The target was a reductase C-terminal domain-containing protein from a Gammaproteobacteria bacterium: MPWFWSDQFDLKLVIVGVSHGYDTVILRGAPASRSFSACYLRGGELIAIDTVNAPKDQMAARKLIAAHVRPSPDKLADPAIPLKDTF

The starting binder was a 122-residue nanobody: QVQLQESGGGLVQAGGSLRLSCAASGSTSNIRYMGWYRQAPGKEREFVATINSGGAALYADSVKGRFTISRDNAKNTVYLQMNSLKPEDTAVYYCAVLVSKNPYGGYLEDYWGQGTQVTVSS

The two are predicted to dock like this:
Amino acid sequence: MPWFWSDQFDLKLVIVGVSHGYDTVILRGAPASRSFSACYLRGGELIAIDTVNAPKDQMAARKLIAAHVRPSPDKLADPAIPLKDTF
Amino acid sequence: QVQLQESGGGLVQAGGSLRLSCAASGSTSNIRYMGWYRQAPGKEREFVATINSGGAALYADSVKGRFTISRDNAKNTVYLQMNSLKPEDTAVYYCAVLVSKNPYGGYLEDYWGQGTQVTVSS
Repeated sequence: MPWFWSDQFDLKLVIVGVSHGYDTVILRGAPASRSFSACYLRGGELIAIDTVNAPKDQMAARKLIAAHVRPSPDKLADPAIPLKDTF
Repeated sequence: QVQLQESGGGLVQAGGSLRLSCAASGSTSNIRYMGWYRQAPGKEREFVATINSGGAALYADSVKGRFTISRDNAKNTVYLQMNSLKPEDTAVYYCAVLVSKNPYGGYLEDYWGQGTQVTVSS
């Protein structure tokens, strides 16, 4: 069942990880552009990612969550830096 | 299980404002998105707005600039401030939440409220 993704929006949402217990959220891109990622951190660890129309971040998300990476917040906030290069 | 309780609907004249509220209870720790859909008579249910746990909001084009979604994570409550209402906004408004239980993605559950009627008279 599509939650908020539909033919009317042309949005592709992929949710990875469980965000419970996060202390920081860092955005890659802007929601107004309808292309962005929301990165949830807990004590410096990336625990969850939402990707909206962000295929490069989407492809990387599961492996990074599984690897318990600790990305630099400044690099994470820069969408020009691939997720794999933020830790 | 997540239970949703909506409030704030009603009758308002065109140009007026309403604020909808929806409180979630139960197993709320995994709620990722909270949002609003609406269904007008004879039409399909359509997306209105959604907001993630970090505060990033998305809007349907038809409401952008007039409606504002916000969220109080401590109260597990989502709000929809509806300004400059038009008769075309008349619909049943449904609160909905999206829960993510899988740490590696893929399996999402959605929960829906019973809906609240918003009627905008000319």

The site spanned target strands carrying L13, I15, F36, Y40 and D50, plus the aromatic N-terminus and the G17–H20 loop. The binder's CDR1 lay over I15 and D50, CDR2 over F36 and Y40, and framework and CDR3 residues around W3 and F4. Numbering is sequential along each chain, not by an antibody scheme. All structures and outcomes were computed, not measured.

Y104F left predicted binding essentially unchanged and was not kept. In CDR3, the tyrosine had rested on target A66, whereas the phenylalanine made a backbone hydrogen bond to target R62. The hydroxyl seemed dispensable.

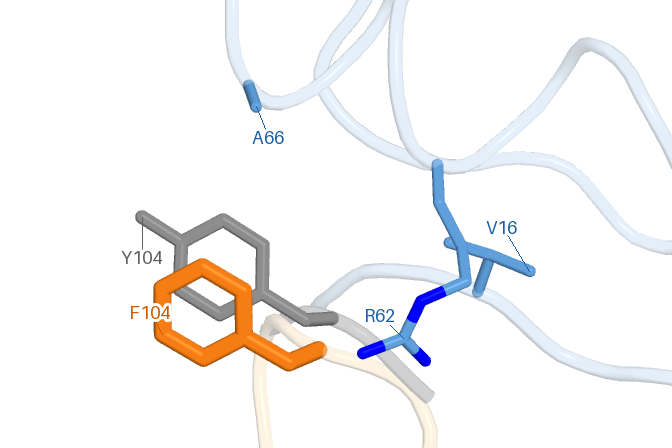
Y104F beside target V16, R62 and A66, with the old side chain gray, the new one orange and target residues blue. Only one of the repeated predictions is pictured each time, with dashes for its possible hydrogen bonds; some don't hold up in repeat predictions, and the text doesn't count them.

The R32G+S100D mutant was predicted to bind far worse. In CDR1, R32 had formed a salt bridge with target D50, packed against I15, S19 and Y40, and hydrogen-bonded to the target backbone at V16, G17 and I49. Glycine has no side chain to do this, but the mutant could not be placed reliably, and S100D in CDR3 may have shared the blame.

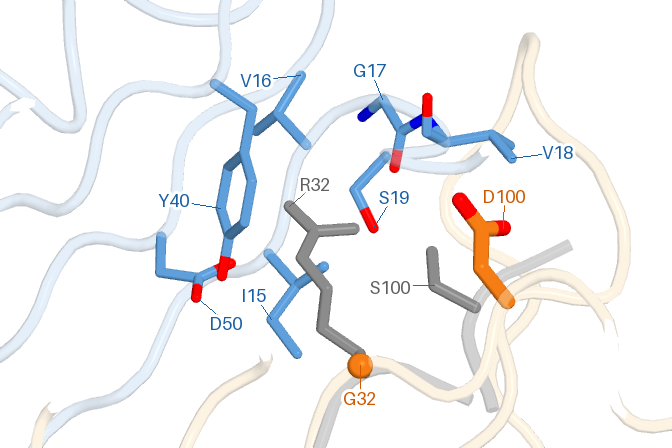
R32G+S100D laid onto the earlier pose, near target I15, G17 and D50.

What A96L+L98D did was sharply reduce predicted binding. Both CDR3 residues had lain against target W3. No dependable pose emerged, though extra bulk and a charge beside that ring were plausible liabilities.

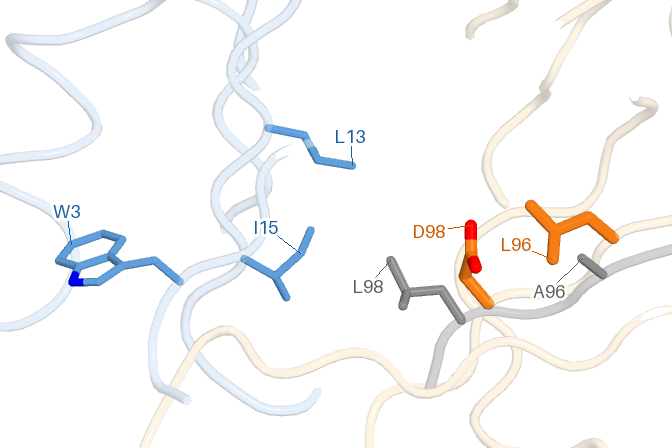
A96L+L98D with target W3, L13 and I15.

For R32K+L98V+D110F, predicted binding was far lower, and the pose was uncertain. Lysine kept the charge of binder R32 but not its branched array of hydrogen-bond donors. The other replacements both lay near target W3, so no single cause could be assigned.

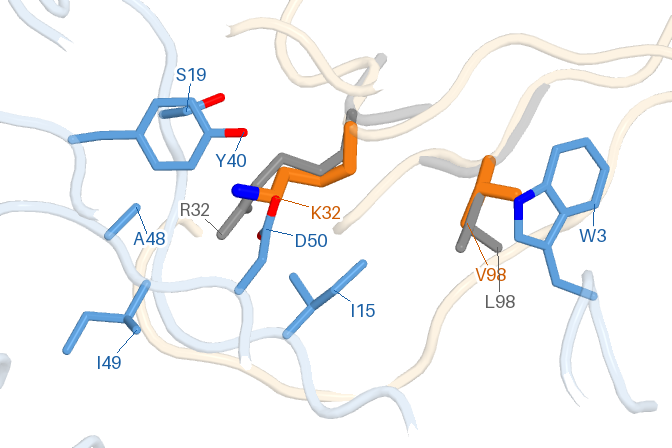
R32K+L98V laid onto the earlier pose, near target W3, I15 and D50.

G35M+G106I greatly weakened predicted binding. Binder G35 had grazed target W3, and binder G106 target I15. Large side chains may not have fitted there, though no trustworthy pose was available to check.

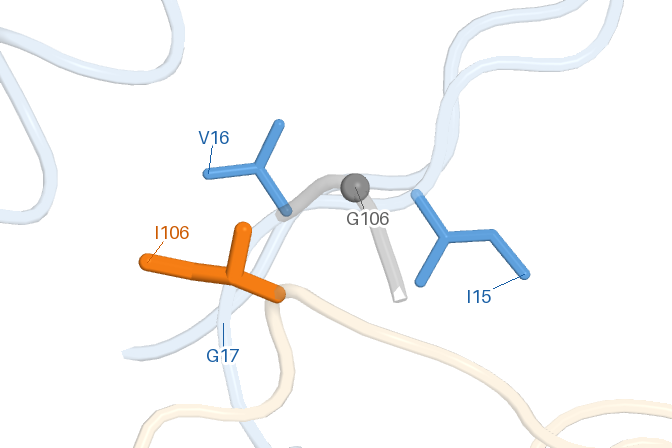
G106I laid onto the earlier pose, beside target I15, V16 and G17.

The N30D mutant was predicted to bind better and became the running best. The CDR1 asparagine had only brushed target V18 and H20. Aspartate packed against V18 and hydrogen-bonded to both the side chain and backbone of target S19, suggesting that a carboxylate suited this loop's donors. Binder S53 also gained a bond to S19, while binder S29 loosened from target H20 and binder N73 lost its bond to target Y22.

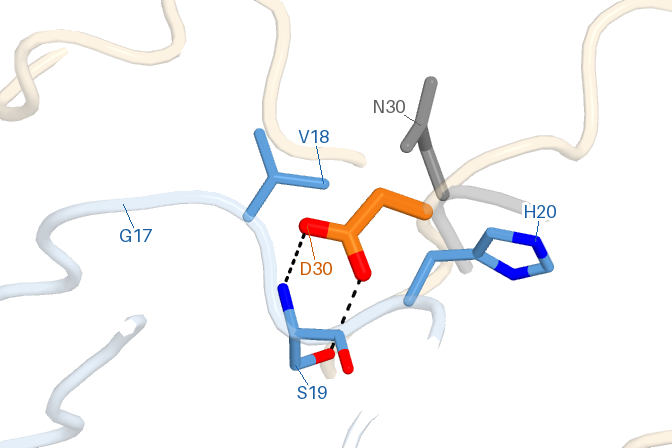
N30D beside target G17, V18, S19 and H20.

What L98I did was leave predicted binding about as it was, so the running best stood. Leucine by now only skimmed target W5 and L13, while isoleucine leaned on target F4, apparently an even hydrophobic trade.

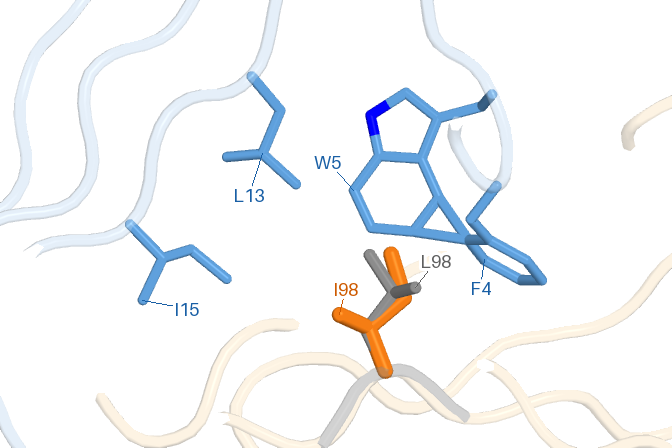
L98I among target F4, W5, L13 and I15.

For D110G, predicted binding was far lower. The CDR3 aspartate had held no lasting contact, glycine just reached target W3, and binder Y33 lost its packing against target I15. These small shifts did not readily explain so large a drop.

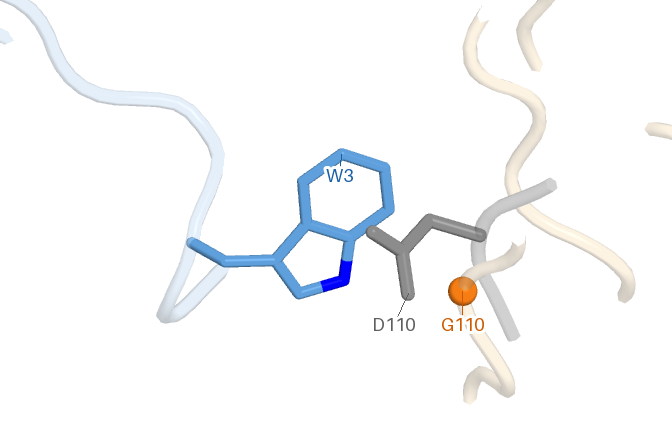
D110G near target W3.

L58I+D110G also weakened predicted binding severely. In CDR2, position 58 kept target F36 but exchanged F9 and P31 for W5 and L11, and binder W112 gained target W3. Since D110G alone had been so costly, the effect of L58I was unclear.

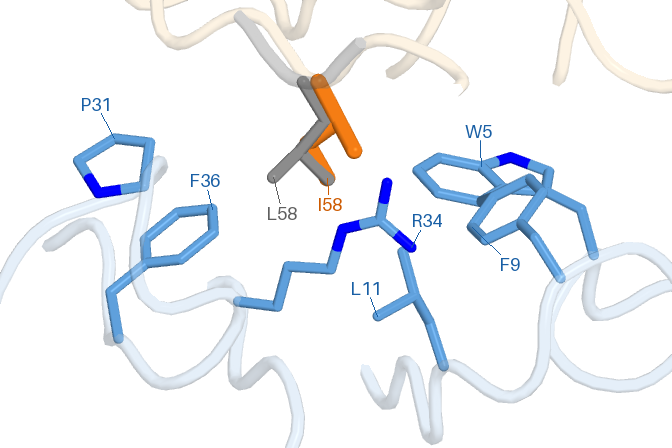
L58I among target W5, F9, L11, P31 and F36.

The Y59F+L98I+D110G mutant was predicted to bind worse. Binder position 59 kept its backbone bond to target R34, I98 met target F4, and G110 found no stable partner. The single replacements pointed to D110G, but the contacts offered no reason.

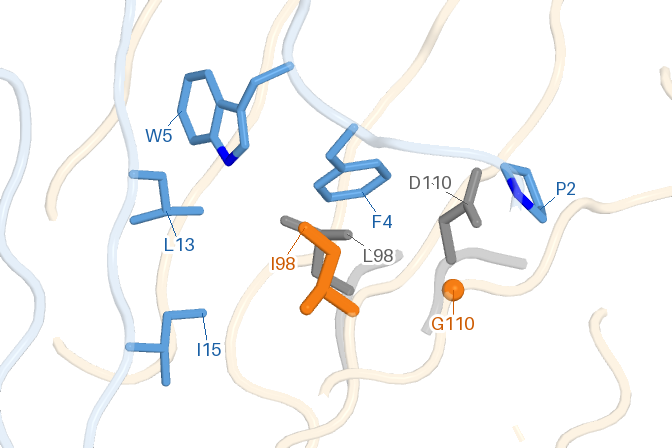
L98I+D110G near target P2, F4 and W5.

What S100D did by itself was cut predicted binding steeply. Either side chain made only glancing contact with target I15 and G17, but binder D30 lost its hold on target V18 and S19. A second carboxylate near that loop may have displaced the first.

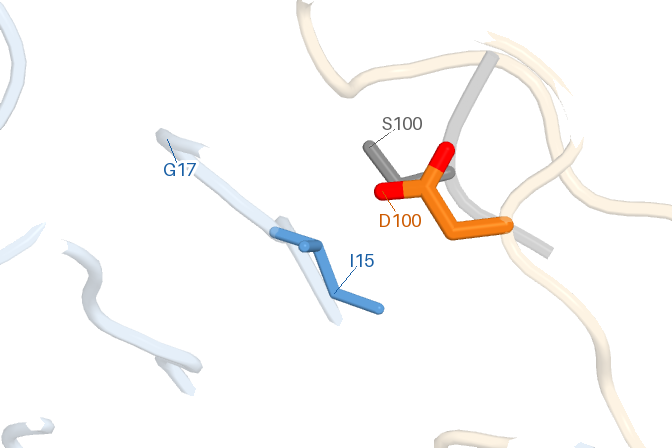
S100D beside target I15 and G17.

For S29G, predicted binding was steady, and the running best stood. Only a faint contact with target H20 disappeared, suggesting that this CDR1 serine had contributed little.

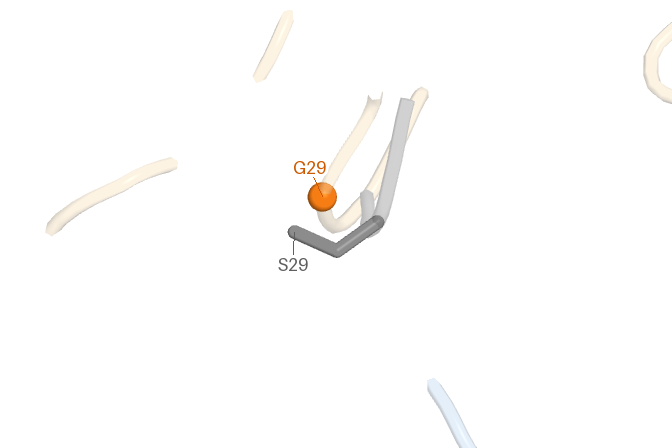
S29G, with no target residue close enough to draw.

R32K+Y33F+L108N greatly weakened predicted binding. Of the arginine's network, lysine retained only the packing against target I15. Binder F33 stayed on target L13 and I15 but lacked the hydroxyl that had bonded to D50, and polar N108 gave up the leucine's packing against target W3 and I15. Binder D30 also lost its bonds to target S19. Depriving D50 of polar partners probably mattered, though no replacement was isolated.

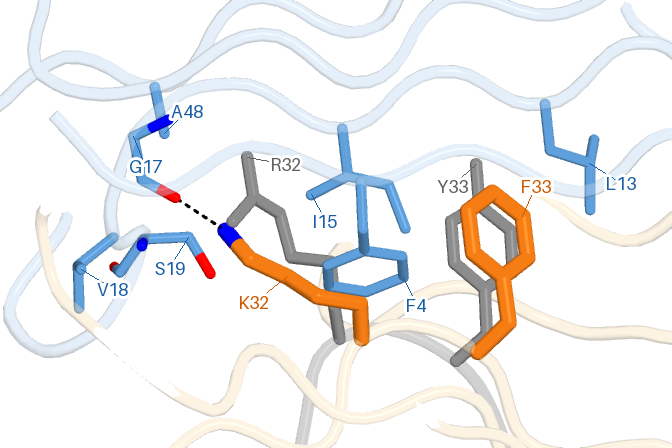
R32K+Y33F near target L13, I15, G17 and S19.

The S29G+A56V+L98I mutant was predicted to bind better and became the running best. In CDR2, alanine had reached only target F36, while valine also covered L27 and P31. Binder G29 made a backbone hydrogen bond to target H20, D30 packed against the same histidine, and I98 met target F4. Filling the hydrophobic patch with valine was the likeliest gain, since the other replacements had been neutral alone, but they may have cooperated.

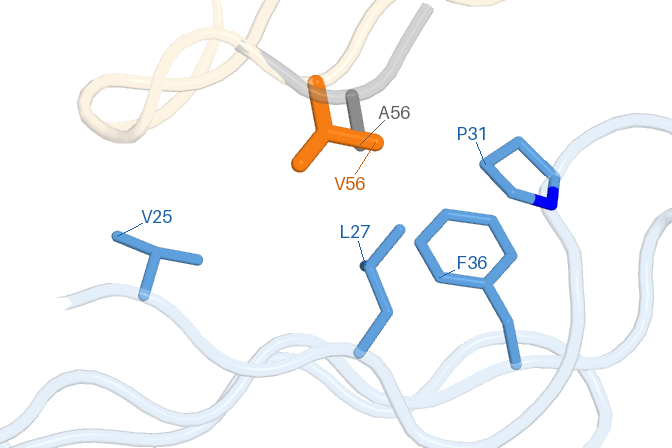
A56V with target V25, L27, P31 and F36.

What D30Y+A96L+Y104W did was reduce predicted binding drastically, leaving no reliable pose. All three side chains grew, and the carboxylate that had bonded to target S19 was gone. Either crowding or that loss could have been responsible.

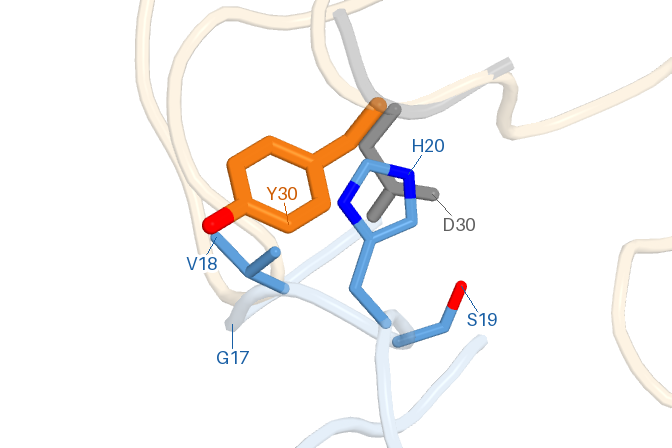
D30Y laid onto the earlier pose, beside target V18, S19 and H20.

For K101R+D110G, predicted binding was higher, and both replacements entered the running best. Neither lysine nor arginine at 101 held a persistent contact. Binder G110 approached target M1 and P2, and binder A96 and I98 settled against P2, although the G29 bond to target H20 and the F47 contact with target F9 were lost. Glycine may have made room for the target's N-terminus, but given its earlier failures, any benefit presumably depended on R101 or the newer background.

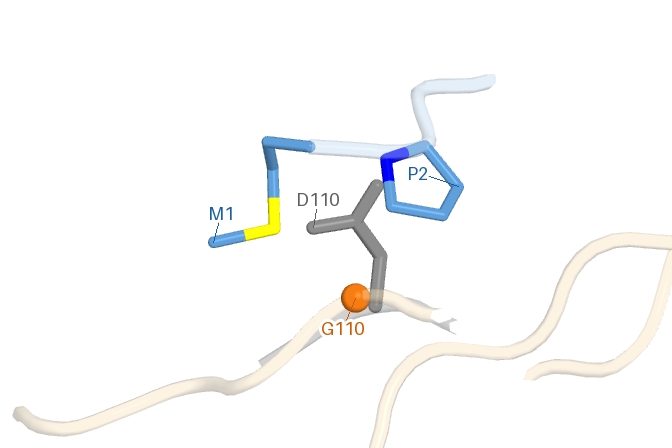
D110G beside target M1 and P2.

T50F+I98F weakened predicted binding by a wide margin. Binder T50 had already touched target F4, and now both new rings pressed on it, with position 98 leaving target P2. Despite some new contacts elsewhere, binder F47, R32 and Y33 lost packing against target F4, Y40 and I15, respectively, which suggested overcrowding.

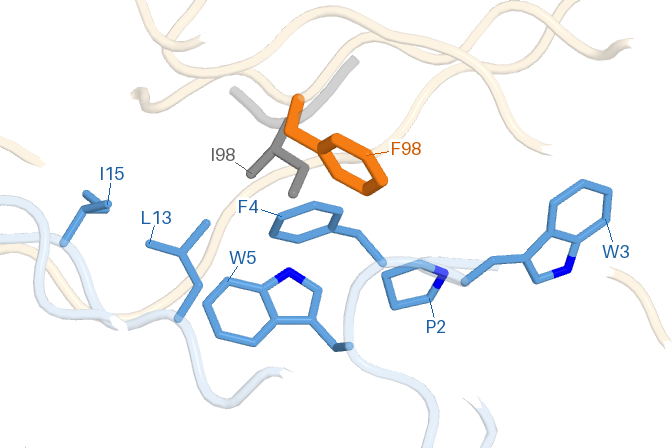
I98F among target P2, W3, F4 and W5.

The Y33N+G106A mutant was predicted to bind far worse. Tyrosine had packed against target F4, L13 and I15 while bonding to D50, and asparagine seemed too short for either job. Binder A106 made only light contacts, and framework Y37 and F47 let go of target W3 and F4. The replacements were not tested separately.

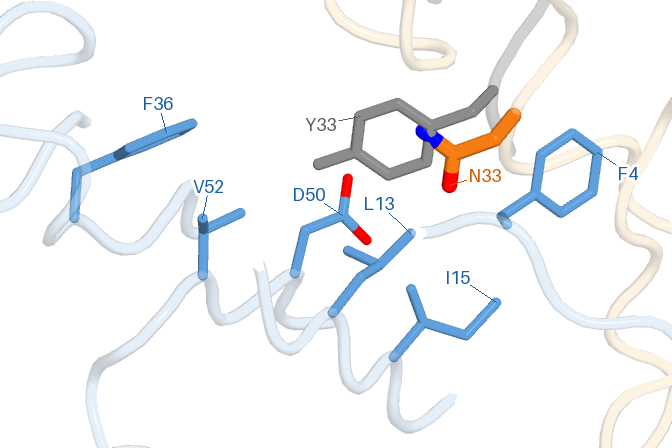
Y33N among target F4, L13, I15 and D50.

What Y59F+Y104K+G105A did was reduce predicted binding. Binder position 59 lost its backbone bond to target R34, although F59 had preserved it before, and binder Y33 and T50 came away from target F4. K104 and A105 both skirted target R62, so repulsion between lysine and arginine was one possible contributor.

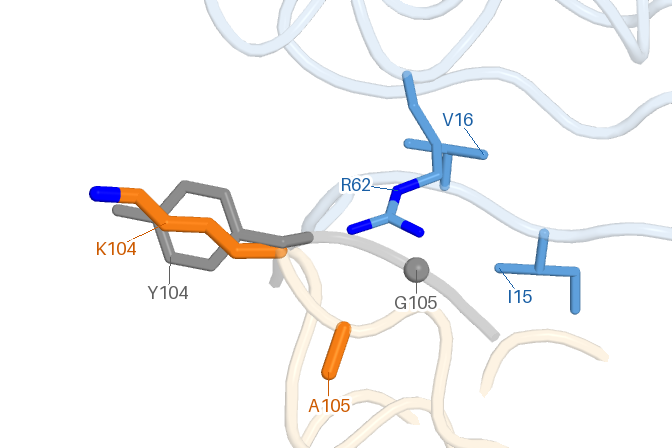
Y104K+G105A near target I15, V16 and R62.

The overall best design, predicted to bind far better than the start and modelled with a confident interface, carried S29G+N30D+A56V+L98I+K101R+D110G: QVQLQESGGGLVQAGGSLRLSCAASGSTGDIRYMGWYRQAPGKEREFVATINSGGVALYADSVKGRFTISRDNAKNTVYLQMNSLKPEDTAVYYCAVIVSRNPYGGYLEGYWGQGTQVTVSS

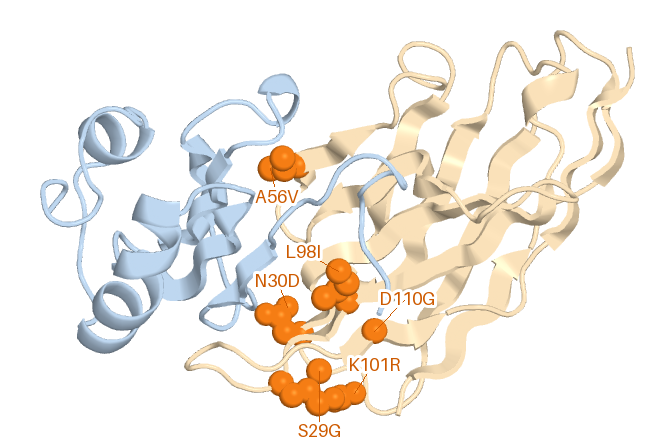
The whole final complex, with the target pale blue, the binder pale orange and side chains that differ from the start as orange spheres.

The predictions favored a polar core in CDR1: arginine at 32 for target D50 and the nearby backbone, tyrosine at 33 to cover target L13 and I15 while bonding to D50, and aspartate at 30 for target S19. Binder N52 and S53, never varied, extended this network to target Y40. Around it, the favored design used moderate hydrophobic side chains, with V56 and L58 on target P31 and F36, A96 and I98 on target P2, and L108 on target I15. Framework aromatics Y37, F47 and W112 held the target's N-terminal segment.

The predictions argued against aspartate at binder position 100, and against combinations that replaced R32 or Y33 or added bulk at 35, 50, 96 or 106. Mutants with an acid or a ring at 98 also fared poorly. Glycine at 110 was favored only alongside R101, in a design already carrying G29, V56 and I98.